# Nanobody design review: a Bacillales cupin type-2 domain-containing protein

The target is a cupin type-2 domain-containing protein from Bacillales.

Target sequence, possibly one domain of the protein: MALSNIQQIIEERVFEIDKIAKFDPNNPQKNYFYETDKTVGAVWCLEPGQEVYLHSHSNVDDIWVCIEGTGTYFPDMENEIQIGKGMVILAKPNQIHGMRNTGEERFLFVGFAAGSLPMDITRY

Starting nanobody (VHH), numbered sequentially along the chain: QLQLVESGGGLVQAGGSMRLSCAASGSGDTIFMGWHRQAPGKQRELVAAISYSSAKYDDSVKGRFTISRDNTKNTVYLQMNSLKVEDTAVYYCARIGALPEEVRYWGQGTQVTVSS

This is the structural model for those sequences.
Amino acid sequence: MALSNIQQIIEERVFEIDKIAKFDPNNPQKNYFYETDKTVGAVWCLEPGQEVYLHSHSNVDDIWVCIEGTGTYFPDMENEIQIGKGMVILAKPNQIHGMRNTGEERFLFVGFAAGSLPMDITRY
Amino acid sequence: QLQLVESGGGLVQAGGSMRLSCAASGSGDTIFMGWHRQAPGKQRELVAAISYSSAKYDDSVKGRFTISRDNTKNTVYLQMNSLKVEDTAVYYCARIGALPEEVRYWGQGTQVTVSS
Repeated sequence: MALSNIQQIIEERVFEIDKIAKFDPNNPQKNYFYETDKTVGAVWCLEPGQEVYLHSHSNVDDIWVCIEGTGTYFPDMENEIQIGKGMVILAKPNQIHGMRNTGEERFLFVGFAAGSLPMDITRY
Repeated sequence: QLQLVESGGGLVQAGGSMRLSCAASGSGDTIFMGWHRQAPGKQRELVAAISYSSAKYDDSVKGRFTISRDNTKNTVYLQMNSLKVEDTAVYYCARIGALPEEVRYWGQGTQVTVSS
């Protein structure tokens, strides 16, 4: 049976973060849920102690929206900022950014990248 | 599943030119495509990446290699000019992610050998 037009719109355009999120006990998880030539979206899923290493991109804005739990945001090699649900982090081109789940519960945030894709990466 | 078939490899003298082709077929999009290469004893490395609006290159090939696409043929190309012996490698077409090292599908590879 063919899907209705409304059902196709929902499948293509409406994303439920809880259904996308996947955690792994050994490695941080990044789960992409859409891609366009201009932007991409992914859900980051961190068990306690897992991290996104310090990095930057020269050619995109990187935007993190904290959905559930808490963590420690690293805006550079020296500073730490506690962040959690409802906070948004912007990393402009060449701005260092990293994240660690320093708590005891799962930490979930949505990442968007926008700009001249595909992006590059510099790791620190 | 997306299938990627490379062609155009072979033997070429240093200073020469060669064009690789990657035909994509099957189900799945090709929004982000790339060429990687693996020289003997080395890890695969990104050479070039392309979206519909932009292209990116490793510094070692910038100015010598050009990635392009023909969407009517669902094919991606790598034009390689001013070839050096150090360009000798197996070249792989890939459907990459927006972060090019996050590869989703690999081709089988085509050998490029640059002789002095």

All structures and binding outcomes here are computed predictions, and none comes from an assay.

## S51Y

S51Y, in CDR2, is expected to reduce affinity sharply. In the starting design, binder Ser51 hydrogen-bonds to target Asp37 and the backbone of target Leu117, linking two loops. With tyrosine, the complex cannot be modelled reliably, plausibly because the ring does not fit where a small hydroxyl does. The starting design remains the incumbent.

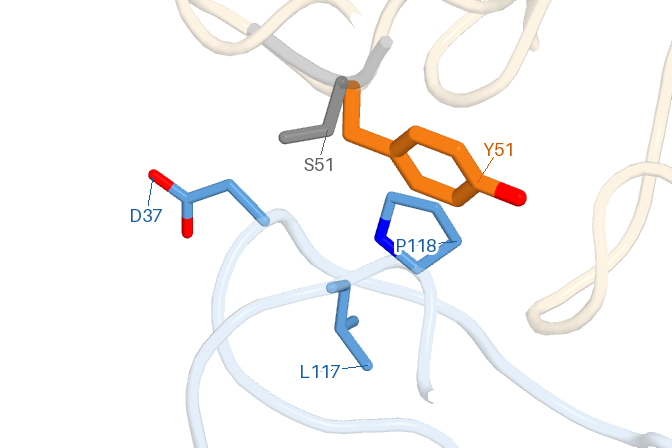
S51Y beside target Asp37, Leu117 and Pro118, with the old side chain in gray, the new one in orange and target residues in blue. Each close-up shows one of several predicted models, with close polar atoms joined by dashes; the text counts only contacts that most of the models share.

## A49W

The predicted effect of A49W, also in CDR2, is neutral. Binder Ala49 only grazes target Pro118, whereas tryptophan rests against it, and the backbone of binder Ala98 gains a hydrogen bond to target Glu35. Meanwhile, binder Phe32 leaves target Val40, and binder Ser53 loses its backbone bond to target Asp37. These changes may cancel, and the mutation is not kept.

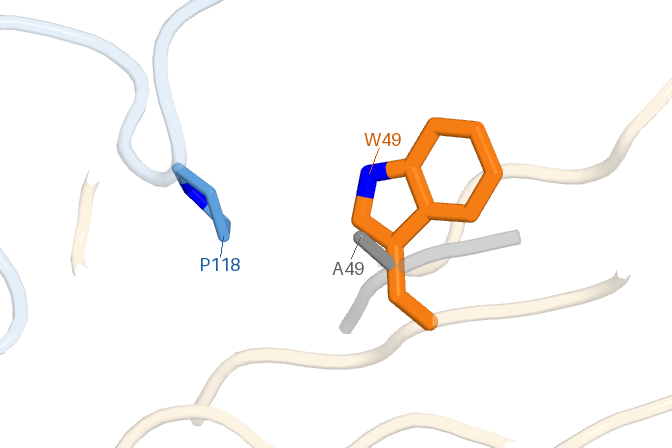
A49W next to target Pro118.

## F32S

For F32S, in CDR1, the predicted effect is strongly negative. Binder Phe32 lies against target Glu35, Val40, Leu117 and Pro118, spanning strand and loop residues. The serine variant has no dependable binding geometry, which suggests that this space needs a large side chain. Phenylalanine stays.

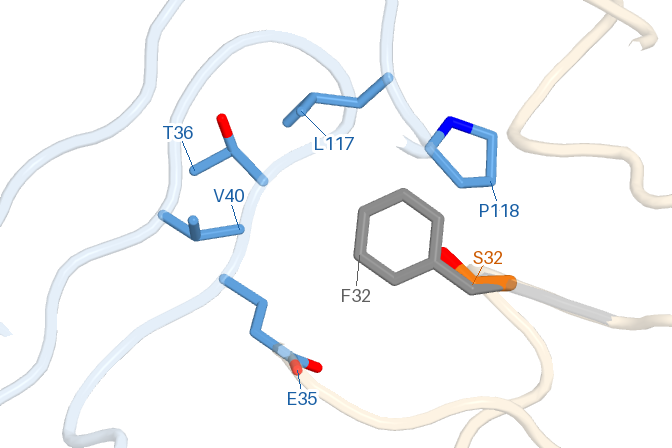
F32S, overlaid on the earlier design's pose, with target Glu35, Thr36, Val40, Leu117 and Pro118.

## F32R

F32R is expected to leave affinity about unchanged. Arginine gives up target Val40 but preserves the packing against target Glu35, Leu117 and Pro118, adding a salt bridge to Glu35 and a hydrogen bond to the target's Thr36 backbone. Binder Asp29 also no longer sits near the like charge of target Glu35. The long side chain apparently supplies the bulk that serine lacks, but the polar additions bring no net advantage, and the incumbent stands.

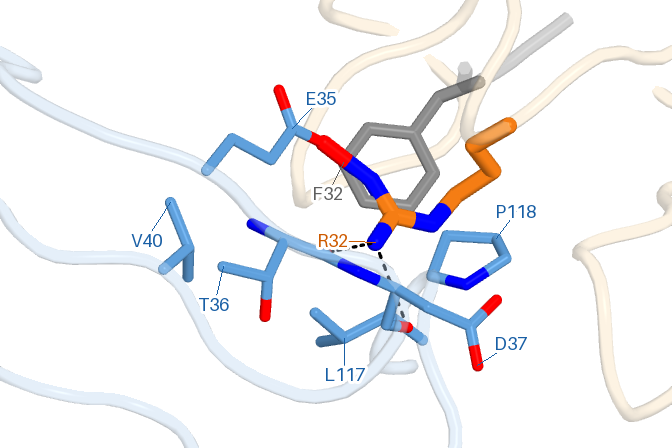
F32R among target Glu35, Thr36, Val40, Leu117 and Pro118.

## I50T

The CDR2 mutation I50T is expected to enhance affinity. Both isoleucine and the smaller, more polar threonine make only marginal contact with target Pro118, so the contacts do not explain the gain. This variant becomes the incumbent.

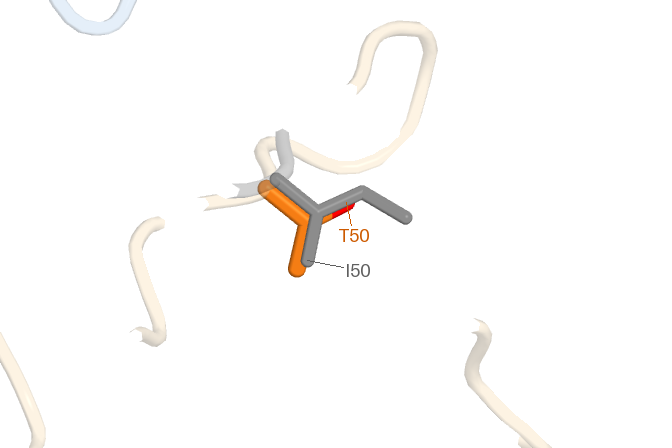
I50T, with no target residue near enough to be drawn.

## R95M

R95M, in CDR3, has a large negative predicted effect. Binder Arg95 forms a salt bridge with Glu35 on a target strand. Methionine offers much of the length without the charge, and the variant cannot be placed on the target with confidence. The charge pair is probably an anchor, and arginine is retained.

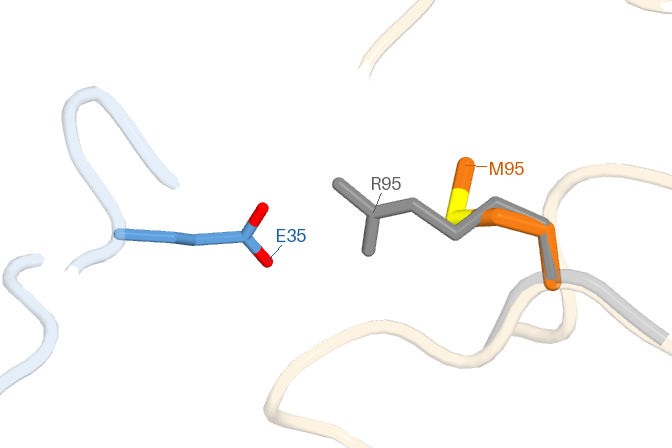
R95M, overlaid on the earlier design's pose, with target Glu35.

## P100L

With P100L, in CDR3, the predicted effect is positive. Binder Pro100 contacts only target Pro118, while leucine extends across target Pro118, Met119 and Asp120 and makes a backbone-to-backbone hydrogen bond with Met119. Proline has no amide hydrogen to donate, so the benefit may come from the main chain as well as the broader packing.

Neighbouring contacts shift too: binder Ile96 meets target Pro118, and binder Lys56 gains a bond to the target's Leu117 backbone as binder Ser51 loses one. P100L joins I50T in the incumbent.

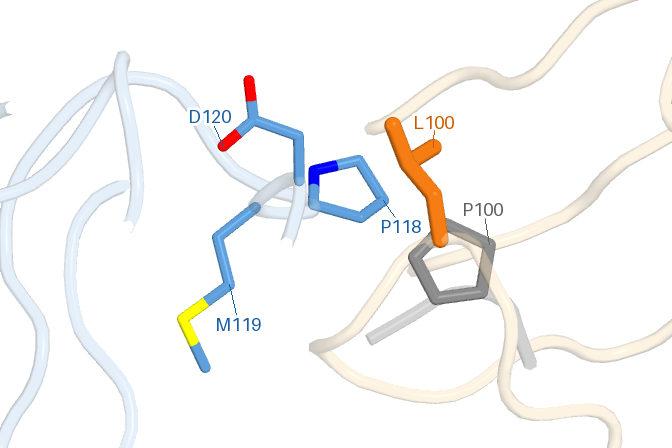
P100L alongside target Pro118, Met119 and Asp120.

## R104Y

R104Y is expected to reduce affinity greatly. Binder Arg104, in CDR3, leans on target Tyr32 and forms a salt bridge with target Glu35. Tyrosine manages only a hydrogen bond to that glutamate, and binder Ile96 loses touch with target Pro118. A neutral donor seems a poor substitute for the positive charge, and the mutation is dropped.

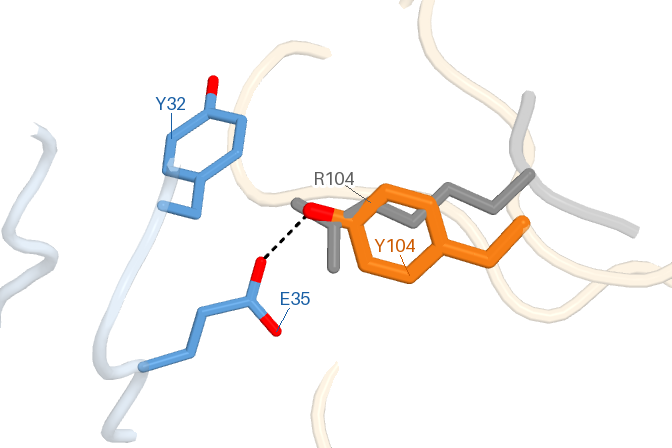
R104Y with target Tyr32 and Glu35.

## S54F

The predicted effect of S54F, in CDR2, is negative. Binder Ser54 hydrogen-bonds to the backbone of target Leu117. Phenylalanine instead lies against target Leu117 and Pro118, and binder Lys56 also trades its bond to that backbone for packing on Pro118. The added nonpolar contact apparently does not repay the lost hydrogen bonds, so serine stays.

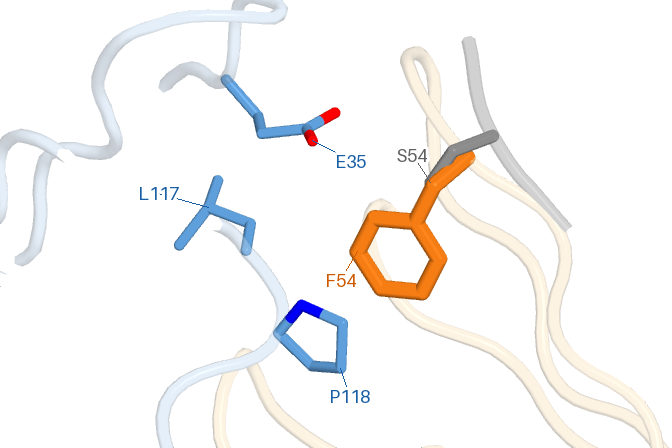
S54F, with the old binder overlaid on the new pose, near target Glu35, Leu117 and Pro118.

## I31R and A98Y

Together, I31R in CDR1 and A98Y in CDR3 are expected to reduce affinity severely. In the incumbent, binder Ile31 contacts target Glu35 and Thr36, while binder Ala98 nestles against target Tyr32 and Val40 and pairs its backbone with target Met119. The variant yields no trustworthy complex. Tyrosine may overfill the alanine's space, or arginine may disturb CDR1 packing, but the effects cannot be separated. Neither is kept.

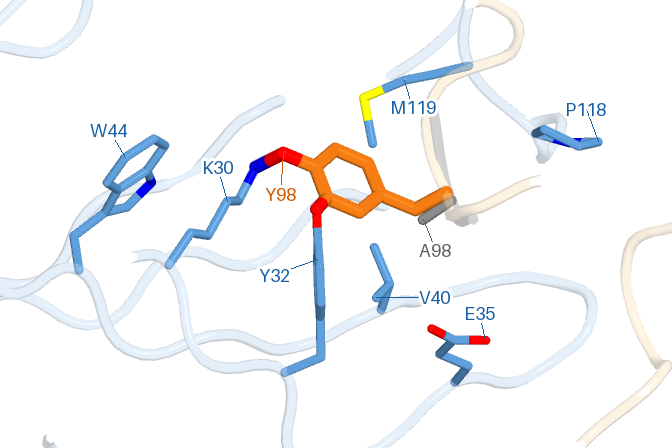
A98Y amid target Tyr32, Glu35, Val40, Trp44, Pro118 and Met119.

## R104W

For R104W, the predicted effect is strongly negative. Tryptophan lies against target Glu35 but reproduces neither arginine's salt bridge nor its contact with target Tyr32, which binder Ala98 also loses. As with tyrosine, aromatic bulk does not appear to replace charge. The incumbent is unchanged.

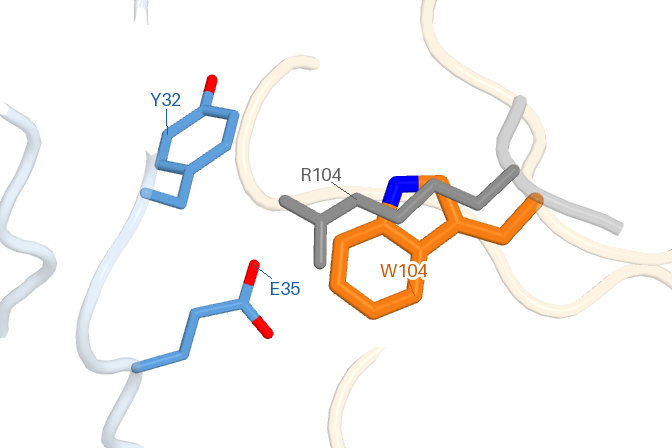
R104W with target Tyr32 and Glu35.

## K56H

K56H, in CDR2, is predicted to make little difference to affinity. Binder Lys56 hydrogen-bonds to target Ser116 and to the backbone at Ser116 and Leu117, whereas histidine has no persistent contact. Binder Ser51 regains its bond to target Leu117, which may compensate, or the lysine's bonds may simply be worth little. The mutation is not adopted.

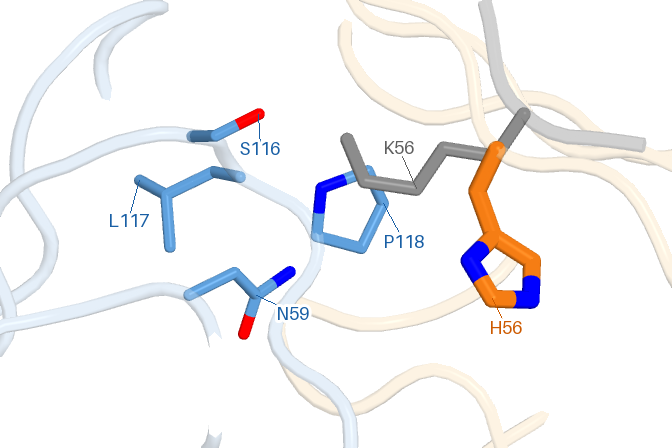
K56H near target Asn59, Ser116, Leu117 and Pro118.

## S51N and K56R

Combining S51N with K56R has a neutral predicted effect. Binder Asn51 rests against target Asp37 instead of hydrogen-bonding to it, and bonds to the target's Leu117 backbone. Binder Arg56 bonds along the target backbone from Ser116 to Pro118. Elsewhere, binder Ser54 loses its bond to target Leu117, and binder Glu102 disengages from target Tyr32. The polar network looks rearranged rather than improved, and neither mutation is carried forward.

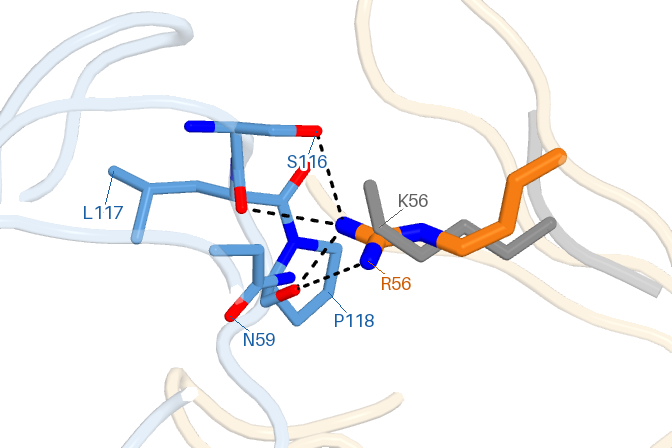
K56R near target Asn59, Ser116, Leu117 and Pro118.

## R104V

R104V is expected to reduce affinity. The short valine keeps neither of arginine's contacts, with target Glu35 and Tyr32, and binder Glu102 stops packing against that tyrosine. The penalty is milder than with the aromatics, but all three replacements remove the salt bridge, making it the likely common cause. Arginine stays.

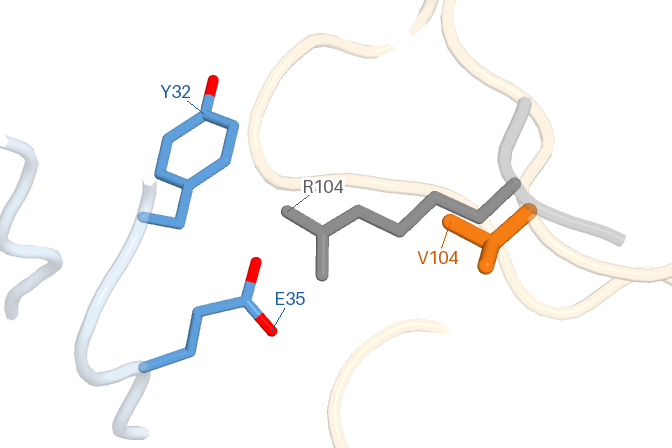
R104V with target Tyr32 and Glu35.

## L99V

No appreciable change in affinity is expected from L99V, in CDR3. Valine sits against target Met119 and Ile121 just as leucine does, suggesting that a smaller aliphatic group is enough for this hydrophobic patch. The incumbent keeps leucine.

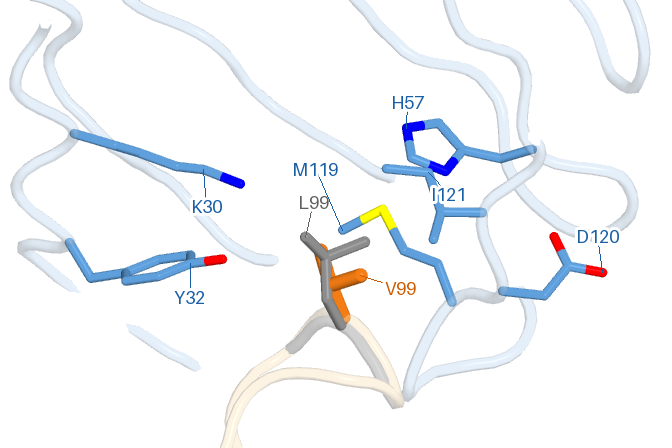
L99V with target residues including Met119, Asp120 and Ile121.

## K56I

K56I has a negative predicted effect. Isoleucine exchanges lysine's hydrogen bonds to target Ser116 and Leu117 for contact with target Pro118. Histidine loses those bonds without penalty, and binder Ser51 regains its bond to target Leu117 in both variants, so the lost bonds alone are no explanation. A branched hydrophobic group may suit this polar backbone edge poorly, or the separation of binder Ala98 from target Tyr32 may matter. Lysine is retained.

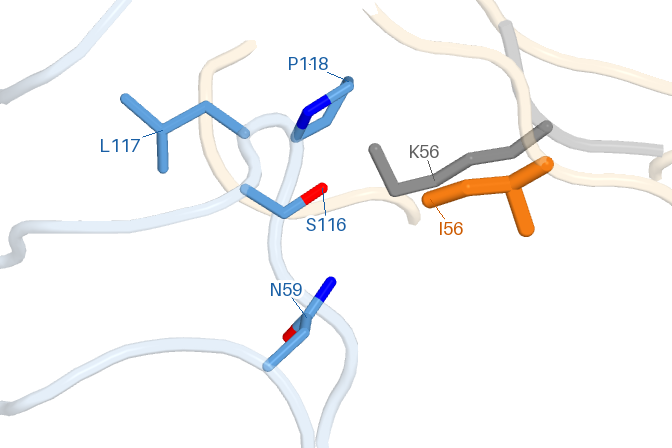
K56I near target Asn59, Ser116, Leu117 and Pro118.

## F32Y and E101D

F32Y and E101D together are expected to enhance affinity. The binder's new Tyr32 preserves the ring's packing against target Glu35, Leu117 and Pro118 and adds a hydrogen bond to the backbone of target Thr36. In CDR3, the shorter Asp101 keeps the salt bridge with target Arg123 but no longer touches target Ile121. Binder Ser51 also recovers its bond to target Leu117.

The new bond to Thr36 is a tempting explanation, but F32R makes one too without a net gain, and neither mutation is tested alone. Both enter the incumbent.

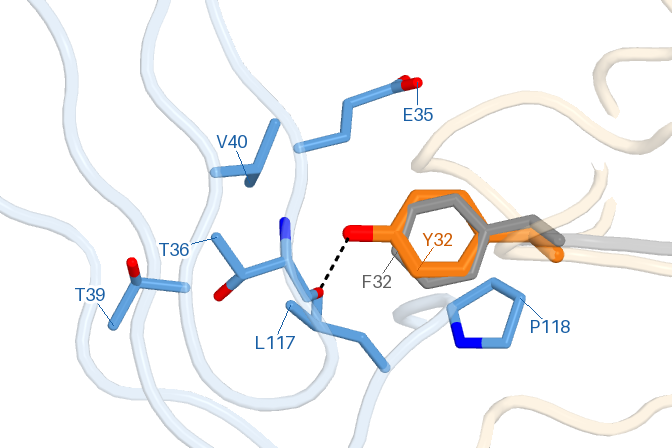
F32Y among target Glu35, Thr36, Val40, Leu117 and Pro118.

## S53R

The predicted effect of S53R, in CDR2, is negative. The side chain of binder Ser53 hydrogen-bonds to target Asp37 and Lys38. Arginine keeps the backbone bond to Asp37 and lies against that residue, but loses the side-chain bonds and forms no salt bridge. Binder Ser51 also lets go of target Leu117. A small hydroxyl probably suits this mixed-charge loop better than a long cation near a lysine, and serine stays.

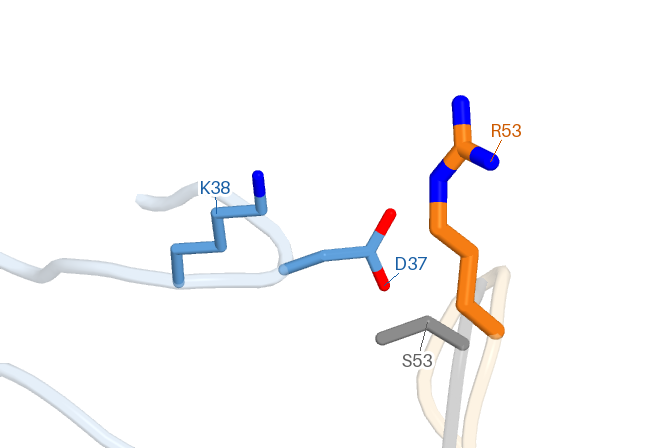
S53R beside target Asp37 and Lys38.

## Y32F and L99F

Pairing Y32F with L99F is expected to reduce affinity markedly. The reversion at binder position 32 removes the hydrogen bond to target Thr36. Binder Phe99 still covers target Met119 and Ile121 and now reaches target Lys30 and His57. Because earlier incumbents accommodate Phe32, crowding by the ring at position 99 is a reasonable suspicion, though no variant isolates it. Both mutations are discarded.

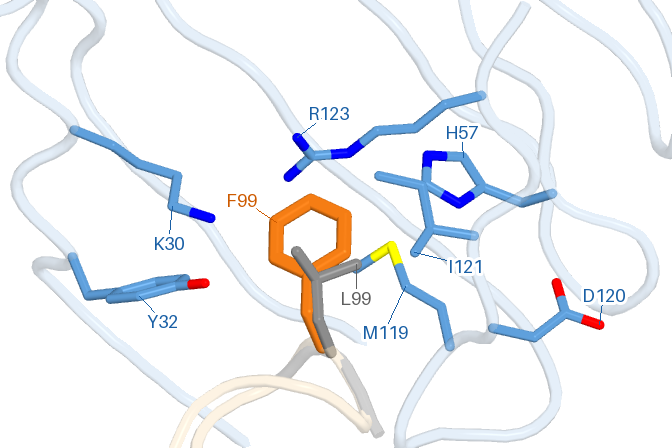
L99F with target residues including Lys30, His57, Met119 and Ile121.

## The design with F32Y, I50T, P100L and E101D

The best design overall carries F32Y, I50T, P100L and E101D. Their combined predicted effect relative to the start is strongly positive, and the interface is modelled with confidence.

Final sequence: QLQLVESGGGLVQAGGSMRLSCAASGSGDTIYMGWHRQAPGKQRELVAATSYSSAKYDDSVKGRFTISRDNTKNTVYLQMNSLKVEDTAVYYCARIGALLDEVRYWGQGTQVTVSS

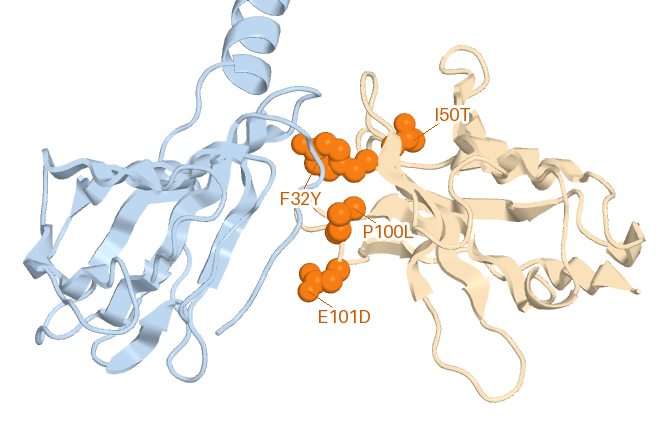
The whole final complex, with the target in pale blue, the binder in pale orange and the side chains that differ from the start as orange spheres.

## What this target wants from a binder

The predictions favor positive charge facing target Glu35, supplied by binder Arg95 and Arg104. Every uncharged replacement tried at these positions is expected to reduce affinity. Binder position 32 needs a large side chain to span target Glu35, Leu117 and Pro118: phenylalanine and arginine both serve, and the best design has tyrosine, introduced together with Asp101, which pairs with target Arg123.

Along the target loop from Pro118 to Ile121, the models favor aliphatic CDR3 residues and backbone pairing with Met119. That means alanine at binder position 98, leucine or valine at 99, and leucine over proline at 100. In CDR2, they favor small polar residues at 51, 53 and 54, which between them hydrogen-bond to target Asp37, Lys38 and the Leu117 backbone. Threonine is preferred at binder position 50 for reasons the contacts do not show, and position 56 tolerates the polar replacements tried better than isoleucine.

The predictions argue against shrinking binder position 32 to serine and against bulky replacements for the CDR2 serines. Arginine at binder position 31 and aromatics at 98 or 99 also warrant caution, although that evidence comes only from paired mutations. Extra packing bought at the cost of a salt bridge or a well-placed serine hydrogen bond is consistently predicted to be a poor trade.